# Editing a nanobody against a Bacillus Spo0E family phosphatase

The target is a Spo0E family sporulation regulatory protein-aspartic acid phosphatase from Bacillus sp. AFS073361, possibly just one domain of it.

Target sequence: MDLLYIYIKENVKKRQSREMQVVKMKRYNRHLLELEIEVIRSQLIKTASEKGISHPDVLSLSQLLDSRIIALQKSDSPTV

Starting nanobody (VHH, 124 residues): QVQLQESGGGLVQAGGSLRLSCTVSGRIQGYSIMGWFRQAAGKGREFVAAMMWHDDNTYHTDSVKGRFTISKDSAKNTMYLQMNSLKPEDTAVYYCAHIGLEKPGGRNQVKLNWGQGTQVTVSS

Here is the predicted structure of the unmutated complex.
């Protein structure tokens, strides 16, 4: 959260390259992914606690969580 | 489907306060996050604050920490953003967002819903 705040605060009056605008868009998407992960993780923990770790919903939520973590890792990699 | 309606925007002088409201219609189930994002003219949309709907966990960006407070009234299905010590840099369209889980076809998916936005303008 803090890094997105610092980046946005400094950007308002900055003479910004197109690359800095792309980094700003990536951090916006990263923040959404972090919130999605928190929703999924919270529901996964609750479902496992209430229904047991073998419940089919636990597997479904775990797979969804994995997909969001992979997306977050890709958003962290400044590839080419 | 969750639908979101923002209100409470307007024109305010620097140093002033506003409270935004986001009323949720439709069914909220499971864990979800409600949040506020903002978009200044010609800029990208940025995170402001969020909270877990079913507990008291809150998240704020540092630019608003100590000035803005997110809260809810579960009986009214309403989230609030209390904005104090407003600065011209806070001028933006403010959007309410809901991030939740749905099971279309029996499979969990994340669903993101946005409100239509409310304008906040902070003058010097």
């Amino acid at each position: 959260m803090d890094l997105l705040y610092i980046y946005i605060k400094e950007n308002v009056k900055k003479r910004q390259s197109r690359e800095m605008q792309v980094v700003k868009m990536k951090r916006y998407n990263r923040h959404l992914l972090e919130l999605e992960i928190e929703v999924i993780r919270s529901q996964l923990i609750k479902t496992a606690s209430e229904k047991g770790i073998s419940h089919p919903d636990v597997l479904s939520l775990s797979q969804l969580l994995d997909s969001r973590i992979i997306a977050l890792q890709k958003s962290d990699s400044p590839t080419v | 489907q969750v639908q979101l309606q923002e209100s409470g925007g307007g024109l305010v002088q620097a140093g002033g306060s506003l409270r935004l409201s986001c009323t949720v219609s439709g069914r909220i189930q499971g864990y979800s996050i409600m949040g506020w994002f903002r978009q200044a003219a010609g800029k990208g949309r940025e995170f402001v604050a969020a909270m877990m709907w079913h507990d008291d966990n809150t998240y704020h960006t540092d630019s608003v920490k100590g000035r803005f407070t997110i809260s809810k009234d579960s009986a009214k299905n309403t989230m609030y953003l209390q904005m104090n010590s407003l600065k011209p840099e806070d001028t933006a369209v403010y959007y309410c967002a809901h991030i939740g889980l749905e099971k279309p076809g029996g499979r969990n998916q994340v669903k993101l819903n946005w409100g239509q936005g409310t304008q906040v303008t902070v003058s010097s």

Numbering is sequential along each chain and follows no antibody scheme. The site is helical. Along one stretch, target Y28, L32, L35, V39 and I40 offer hydrophobic surface, bordered by the polar E36, E38, S42, Q43 and K46. A second stretch presents target D57, S60 and L61. The nanobody's framework covers the Y28 end, CDR1 lies toward K46, and CDR3 reaches across both stretches.

Every structure here is modelled, and every reported effect on binding comes from a calculation rather than an experiment. Each round edits the parent sequence, meaning the best design up to that point. Edited positions always belong to the nanobody.

## Round 1: Y31->E, I99->L, L101->Y

In CDR1, Y31 rests against target S42, Q43 and K46, with a backbone hydrogen bond to Q43. In CDR3, I99 meets target L35 and E36, and L101 covers target V39, I40 and Q43.

Computed binding goes down sharply, and the variant is dropped. It has no reliable placement on the target. Losing the ring at 31 or adding one at 101 could be responsible, but the edits cannot be separated.

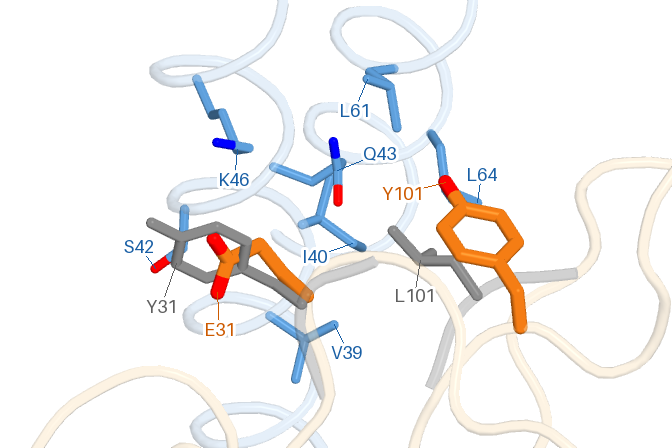
Y31->E and L101->Y overlaid on the parent's pose near target V39, Q43 and K46, with old side chains gray, new ones orange and target residues blue. Throughout, dashed lines are the polar contacts of just the one model drawn; the discussion ignores those that don't recur across predictions.

## Round 2: I33->V, K103->N, V110->R

I33 of CDR1 touches target L35 and V39. In CDR3, K103 forms a salt bridge with target D57, and V110 lies against target E36 and I40.

The variant underperforms badly in silico and yields no trustworthy complex. Asparagine cannot make a salt bridge, and arginine may be too long for the space beside target I40.

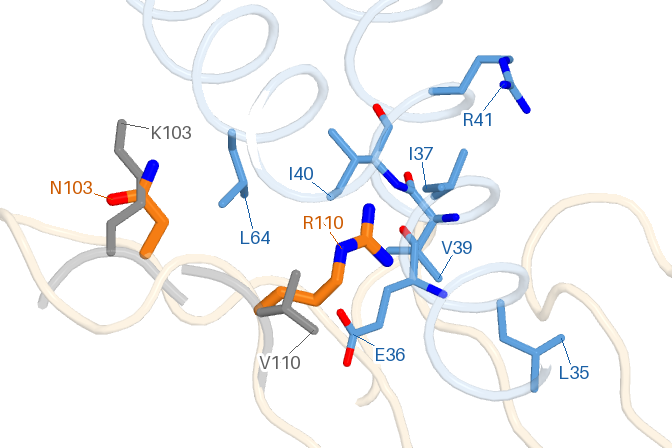
V110->R and K103->N overlaid on the parent's pose, with target E36, I40 and L64.

## Round 3: M52->L

M52, in CDR2, only grazes target E38 and S42.

Computed binding goes down, and the pose becomes uncertain. So light a contact hardly explains this, though branched, nonpolar leucine may adapt to these polar neighbors less well than flexible methionine.

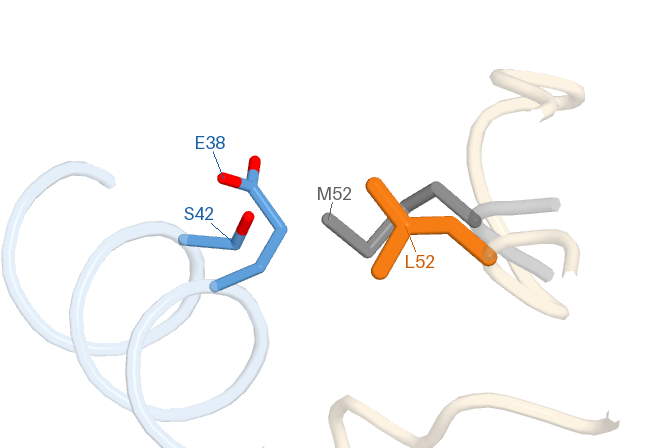
M52->L beside target E38 and S42.

## Round 4: G30->E

G30, in CDR1, makes only glancing contact with target Q43.

The variant outperforms its parent in silico and becomes the parent sequence. E30 has no consistent partner on the target, while the Y31 backbone bond to target Q43 and the contact of framework F37 with target L32 disappear. The contacts do not explain the gain.

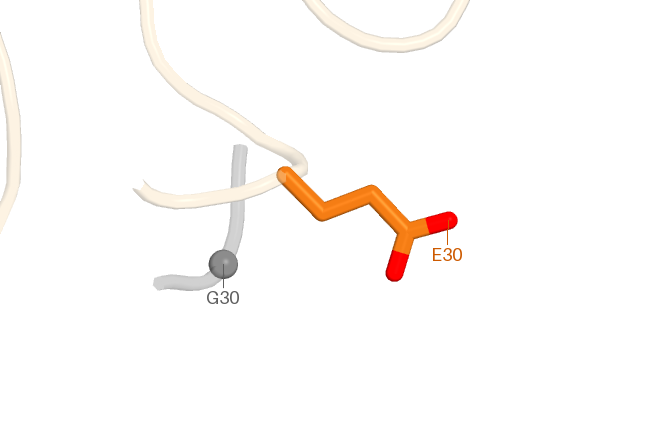
G30->E with the earlier binder overlaid on the variant's pose, and no target residue near enough to draw.

## Round 5: Y31->R, S32->V, I99->T

Y31 now lies against target S42 and K46, and its neighbor S32 brushes target V39. I99 contacts target L35, E36 and V39.

A large fall in computed binding follows, with no dependable pose. Arginine may be repelled by target K46, and threonine offers less nonpolar surface to target L35.

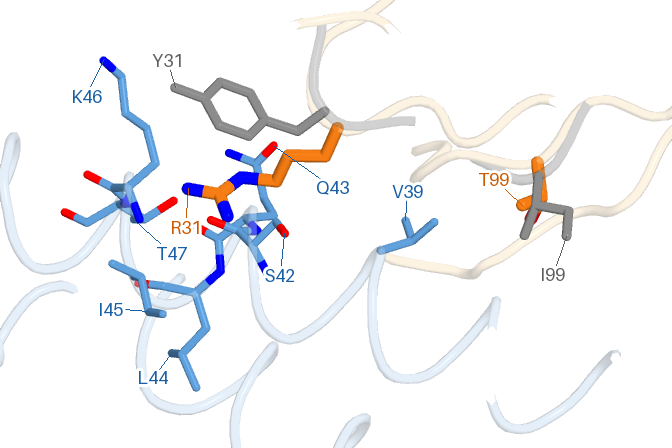
Y31->R and I99->T overlaid on the parent's pose, with target V39, S42 and K46.

## Round 6: A50->Y

The methyl group of A50, in CDR2, sits against target L35.

This edit alone sends computed binding far down, and the model cannot place the nanobody with confidence. Where alanine already reaches the target, there is probably no room for a ring.

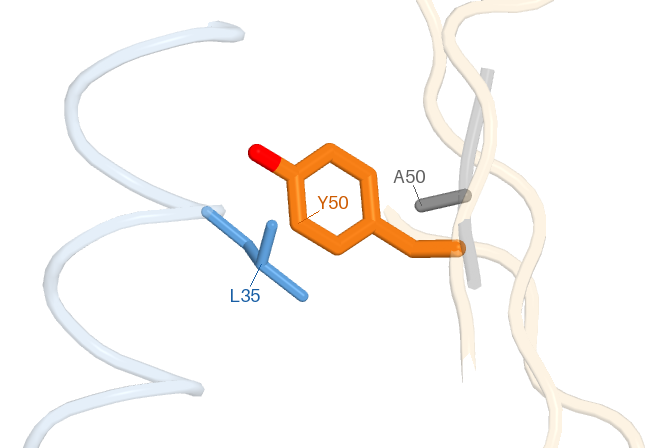
A50->Y beside target L35.

## Round 7: L101->V

L101 covers target V39, I40 and Q43.

Computed binding is essentially unchanged, so the parent sequence stays. V101 loses target V39 but keeps I40 and Q43, suggesting that a smaller aliphatic side chain supplies most of what this spot needs.

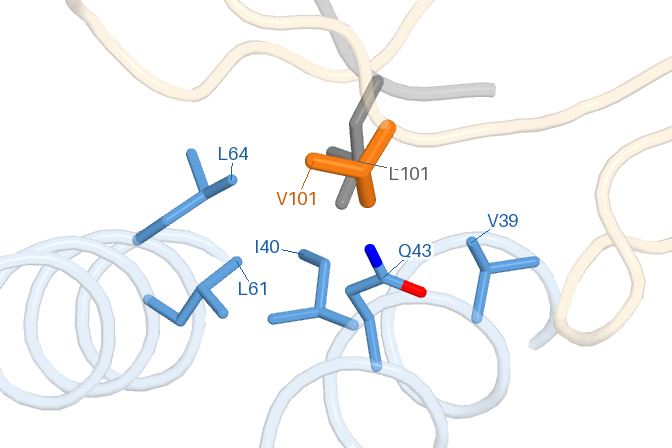
L101->V among target V39, I40 and Q43.

## Round 8: I33->L, G100->S, V110->I

I33 touches target L35 and V39, G100 in CDR3 skims target V39, and V110 meets target E36 and I40.

The combination underperforms in silico. All the new residues keep their predecessors' partners, and M52 even gains contact with target V39. The contacts leave the loss unexplained, although replacing glycine could strain the loop.

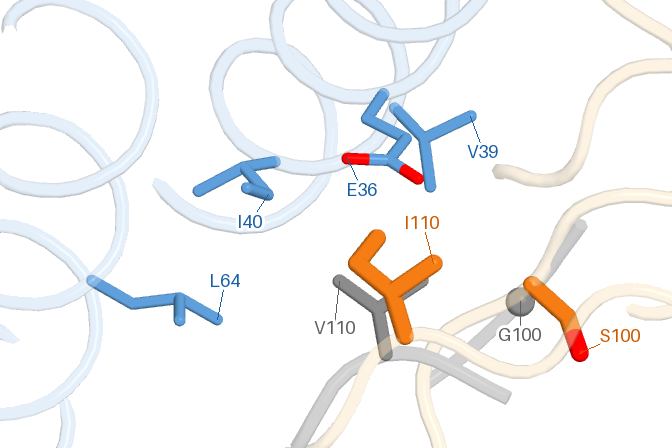
V110->I and G100->S near target E36, V39 and I40.

## Round 9: Y31->F, G100->L, L101->F

Y31 leans on target S42 and K46. G100 is just within reach of target V39, and L101 spans target V39, I40 and Q43.

Computed binding drops steeply, and no convincing complex emerges. Enlarging adjacent CDR3 residues may crowd the target helix, while the effect of removing the hydroxyl at 31 cannot be read from this combination.

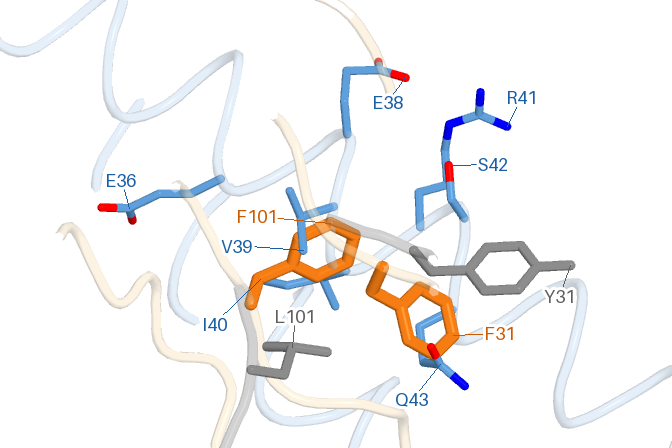
L101->F and Y31->F overlaid on the parent's pose, with target V39, I40, S42 and Q43.

## Round 10: I33->L, I99->F, L101->T

These positions surround target V39. I33 also touches target L35, I99 touches target L35 and E36, and L101 touches target I40 and Q43.

In silico, the variant underperforms by a wide margin and lacks a credible pose. A ring at 99 may be too bulky, and threonine brings a hydroxyl to a largely nonpolar patch.

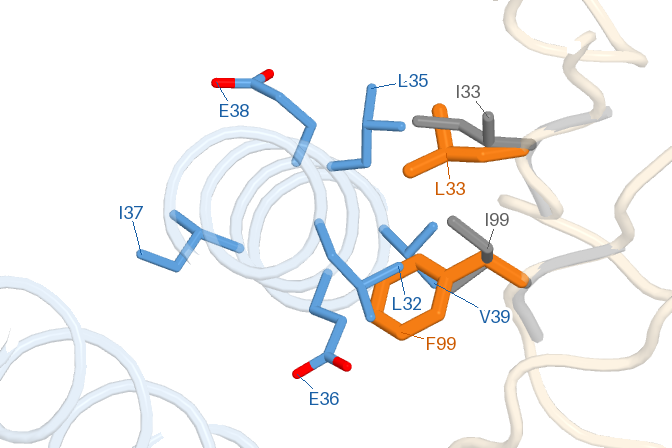
I99->F and I33->L overlaid on the parent's pose, with target L32, L35, E36 and V39.

## Round 11: L101->F

The leucine against target V39, I40 and Q43 becomes phenylalanine, with no other change.

Computed binding goes down a long way, and the placement is again unreliable. This edit would therefore be enough to account for round 9. Since valine is tolerated, the likely problem is the size and rigidity of the ring.

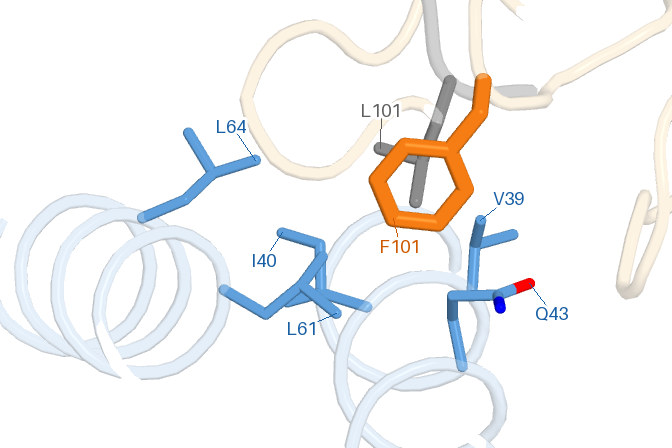
L101->F overlaid on the parent's pose, among target V39, I40, Q43, L61 and L64.

## Round 12: Y31->F, L101->I, L112->T

Y31 contacts target S42 and K46, L101 contacts target V39, I40 and Q43, and L112 in CDR3 rests on target L32.

Computed binding goes up, and all three edits enter the parent sequence. F31 and I101 keep the same partners. T112 only brushes target L32 and E36, and V110 loses target I40. The hydroxyl at 31 appears dispensable, and isoleucine fits the apparent preference for compact side chains at 101, but no single edit can be credited.

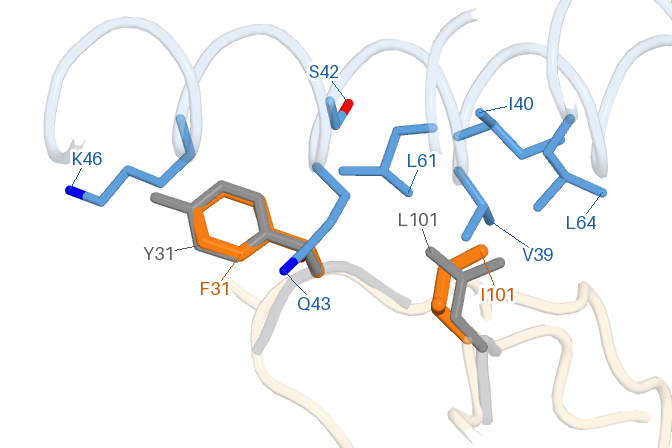
L101->I and Y31->F with target V39, I40, S42, Q43 and K46.

## Round 13: I33->V, N108->Q, T112->H

I33 lies against target L35 and V39. N108, in CDR3, touches target L61 and hydrogen-bonds to target S60, including through the backbone. T112 lightly meets target L32 and E36.

The variant underperforms its parent in silico. V33 keeps its partners, H112 contacts target L32 and hydrogen-bonds to target E36, and V110 regains target I40. Q108 retains target L61 and a hydrogen bond to S60, but not the backbone bond. That loss, or the smaller side chain at 33, may outweigh the added contacts.

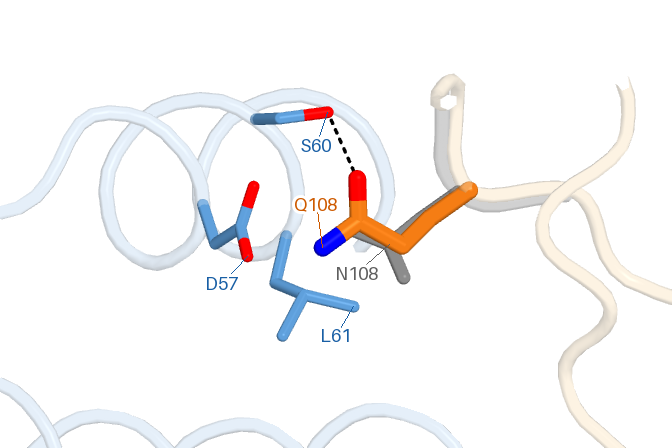
N108->Q near target D57, S60 and L61, with the earlier binder overlaid on the variant's pose.

## Round 14: Y59->W, G100->P, I101->V

Y59, in CDR2, grazes target L35 and E38. G100 skims target V39, and I101 covers target V39, I40 and Q43.

Computed binding goes down heavily, leaving the pose in doubt. Valine at 101 was tolerated in round 7, so suspicion falls on proline constraining CDR3 or tryptophan crowding target L35.

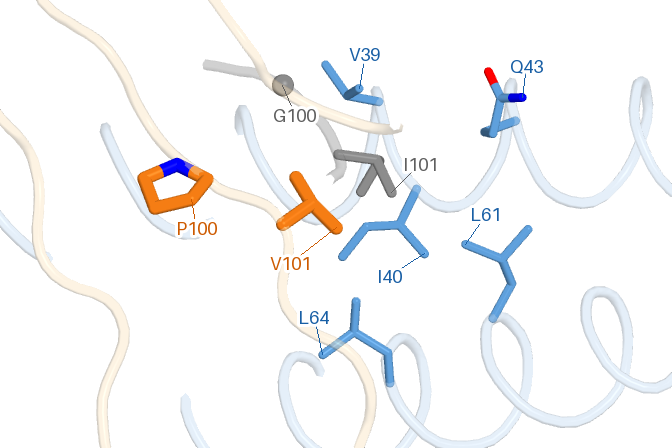
I101->V and G100->P near target V39, I40 and Q43.

## Round 15: M52->S, I99->M, I101->W

M52 now rests against target E38. I99 contacts target L32, L35, E36 and V39, and I101 contacts target V39, I40 and Q43.

This set severely underperforms in silico, and its position on the target is unresolved. Tryptophan is the likeliest cause, since even phenylalanine at 101 disrupted the modelled complex.

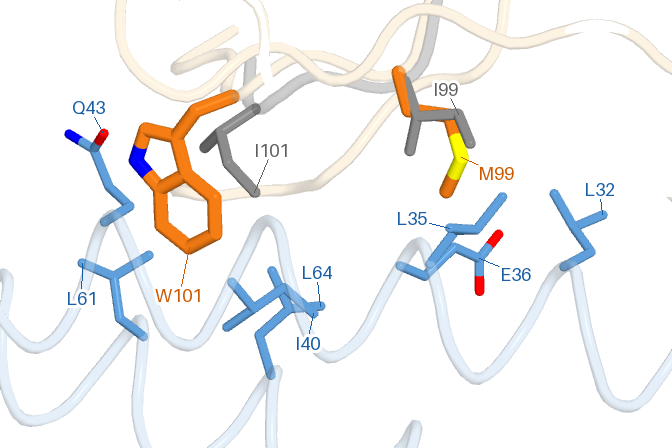
I101->W and I99->M overlaid on the parent's pose, with target L35, I40, Q43 and L64.

## Round 16: S32->A, M52->R, N108->Y

S32 brushes target V39, and M52 lies against target E38. N108 hydrogen-bonds to target S60 and touches target L61.

The variant outperforms its parent in silico, and all three edits are carried forward. R52 forms a salt bridge with target E38 and a hydrogen bond to target S42. Y108 lies against target D57 and L61 while keeping the backbone bond to S60, and A32 still only skims target V39.

Elsewhere, E30 gains target K46, F31 gains target Q43 and V110 regains target I40. F37 loses target L35, and I99 and I101 lose target V39. The new charge pair and the broader surface at 108 are plausible sources of the gain, though neither is tested alone.

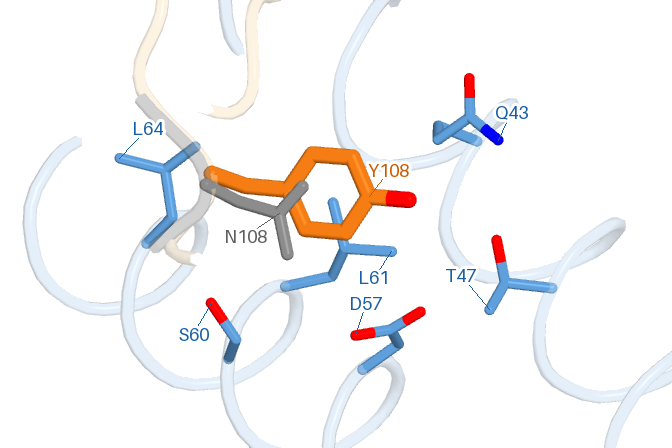
N108->Y near target D57, S60 and L61.

## Round 17: I33->L, K103->L, Y108->F

I33 contacts target L35 and V39, and K103 pairs with target D57. Y108 rests on target D57 and L61, with a backbone bond to S60.

Computed binding goes down, so the parent sequence stands. L33 keeps its partners, but L103 makes no lasting contact, and F108 touches target D57, S60 and L61 without the hydrogen bond. I101 regains target V39, while V110 loses a contact with target R68. The missing salt bridge and hydrogen bond are reasonable suspects.

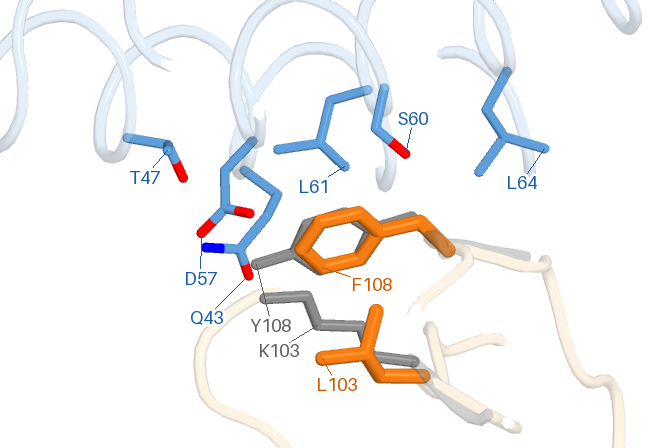
Y108->F and K103->L near target D57, S60 and L61.

## The resulting design

The best design comes from round 16 and carries G30->E, Y31->F, S32->A, M52->R, L101->I, N108->Y and L112->T. It far outperforms the starting nanobody in silico, and its interface is predicted with confidence.

Final sequence: QVQLQESGGGLVQAGGSLRLSCTVSGRIQEFAIMGWFRQAAGKGREFVAAMRWHDDNTYHTDSVKGRFTISKDSAKNTMYLQMNSLKPEDTAVYYCAHIGIEKPGGRYQVKTNWGQGTQVTVSS

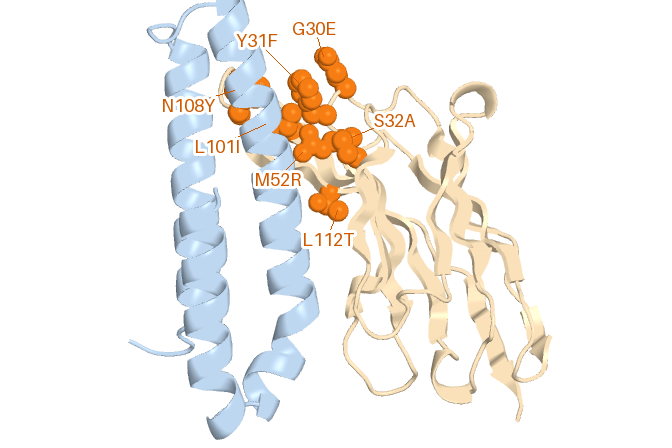
The final complex, with the target pale blue, the nanobody pale orange and side chains that differ from the start as orange spheres.

## What the predictions favor against this target

The predictions favor a close-fitting hydrophobic center. Target L35 is surrounded by nanobody I33, F47, A50, Y59 and I99, while framework F37 and R45 cover target Y28. Position 50 appears to need a small side chain. Position 101, against target Q43 and L64 in the final model, suits leucine, valine or isoleucine. V110 meets target E36, I40, L64 and R68.

Around that center, the models favor complementary charges: nanobody E30 with target K46, R52 with target E38, and K103 with target D57. Aromatic rings suit position 31, along target S42, Q43 and K46, and position 108, where tyrosine covers target D57 and L61 and keeps a backbone bond to S60.

The clearest things to avoid are rings at 50 and 101, where single edits cause large predicted losses, followed by leucine at 52. Charged residues at 31 and replacements of I33, I99, G100, K103 or V110 occur only in variants that underperform in silico. These always come with other edits, so the evidence for conserving each one is weaker.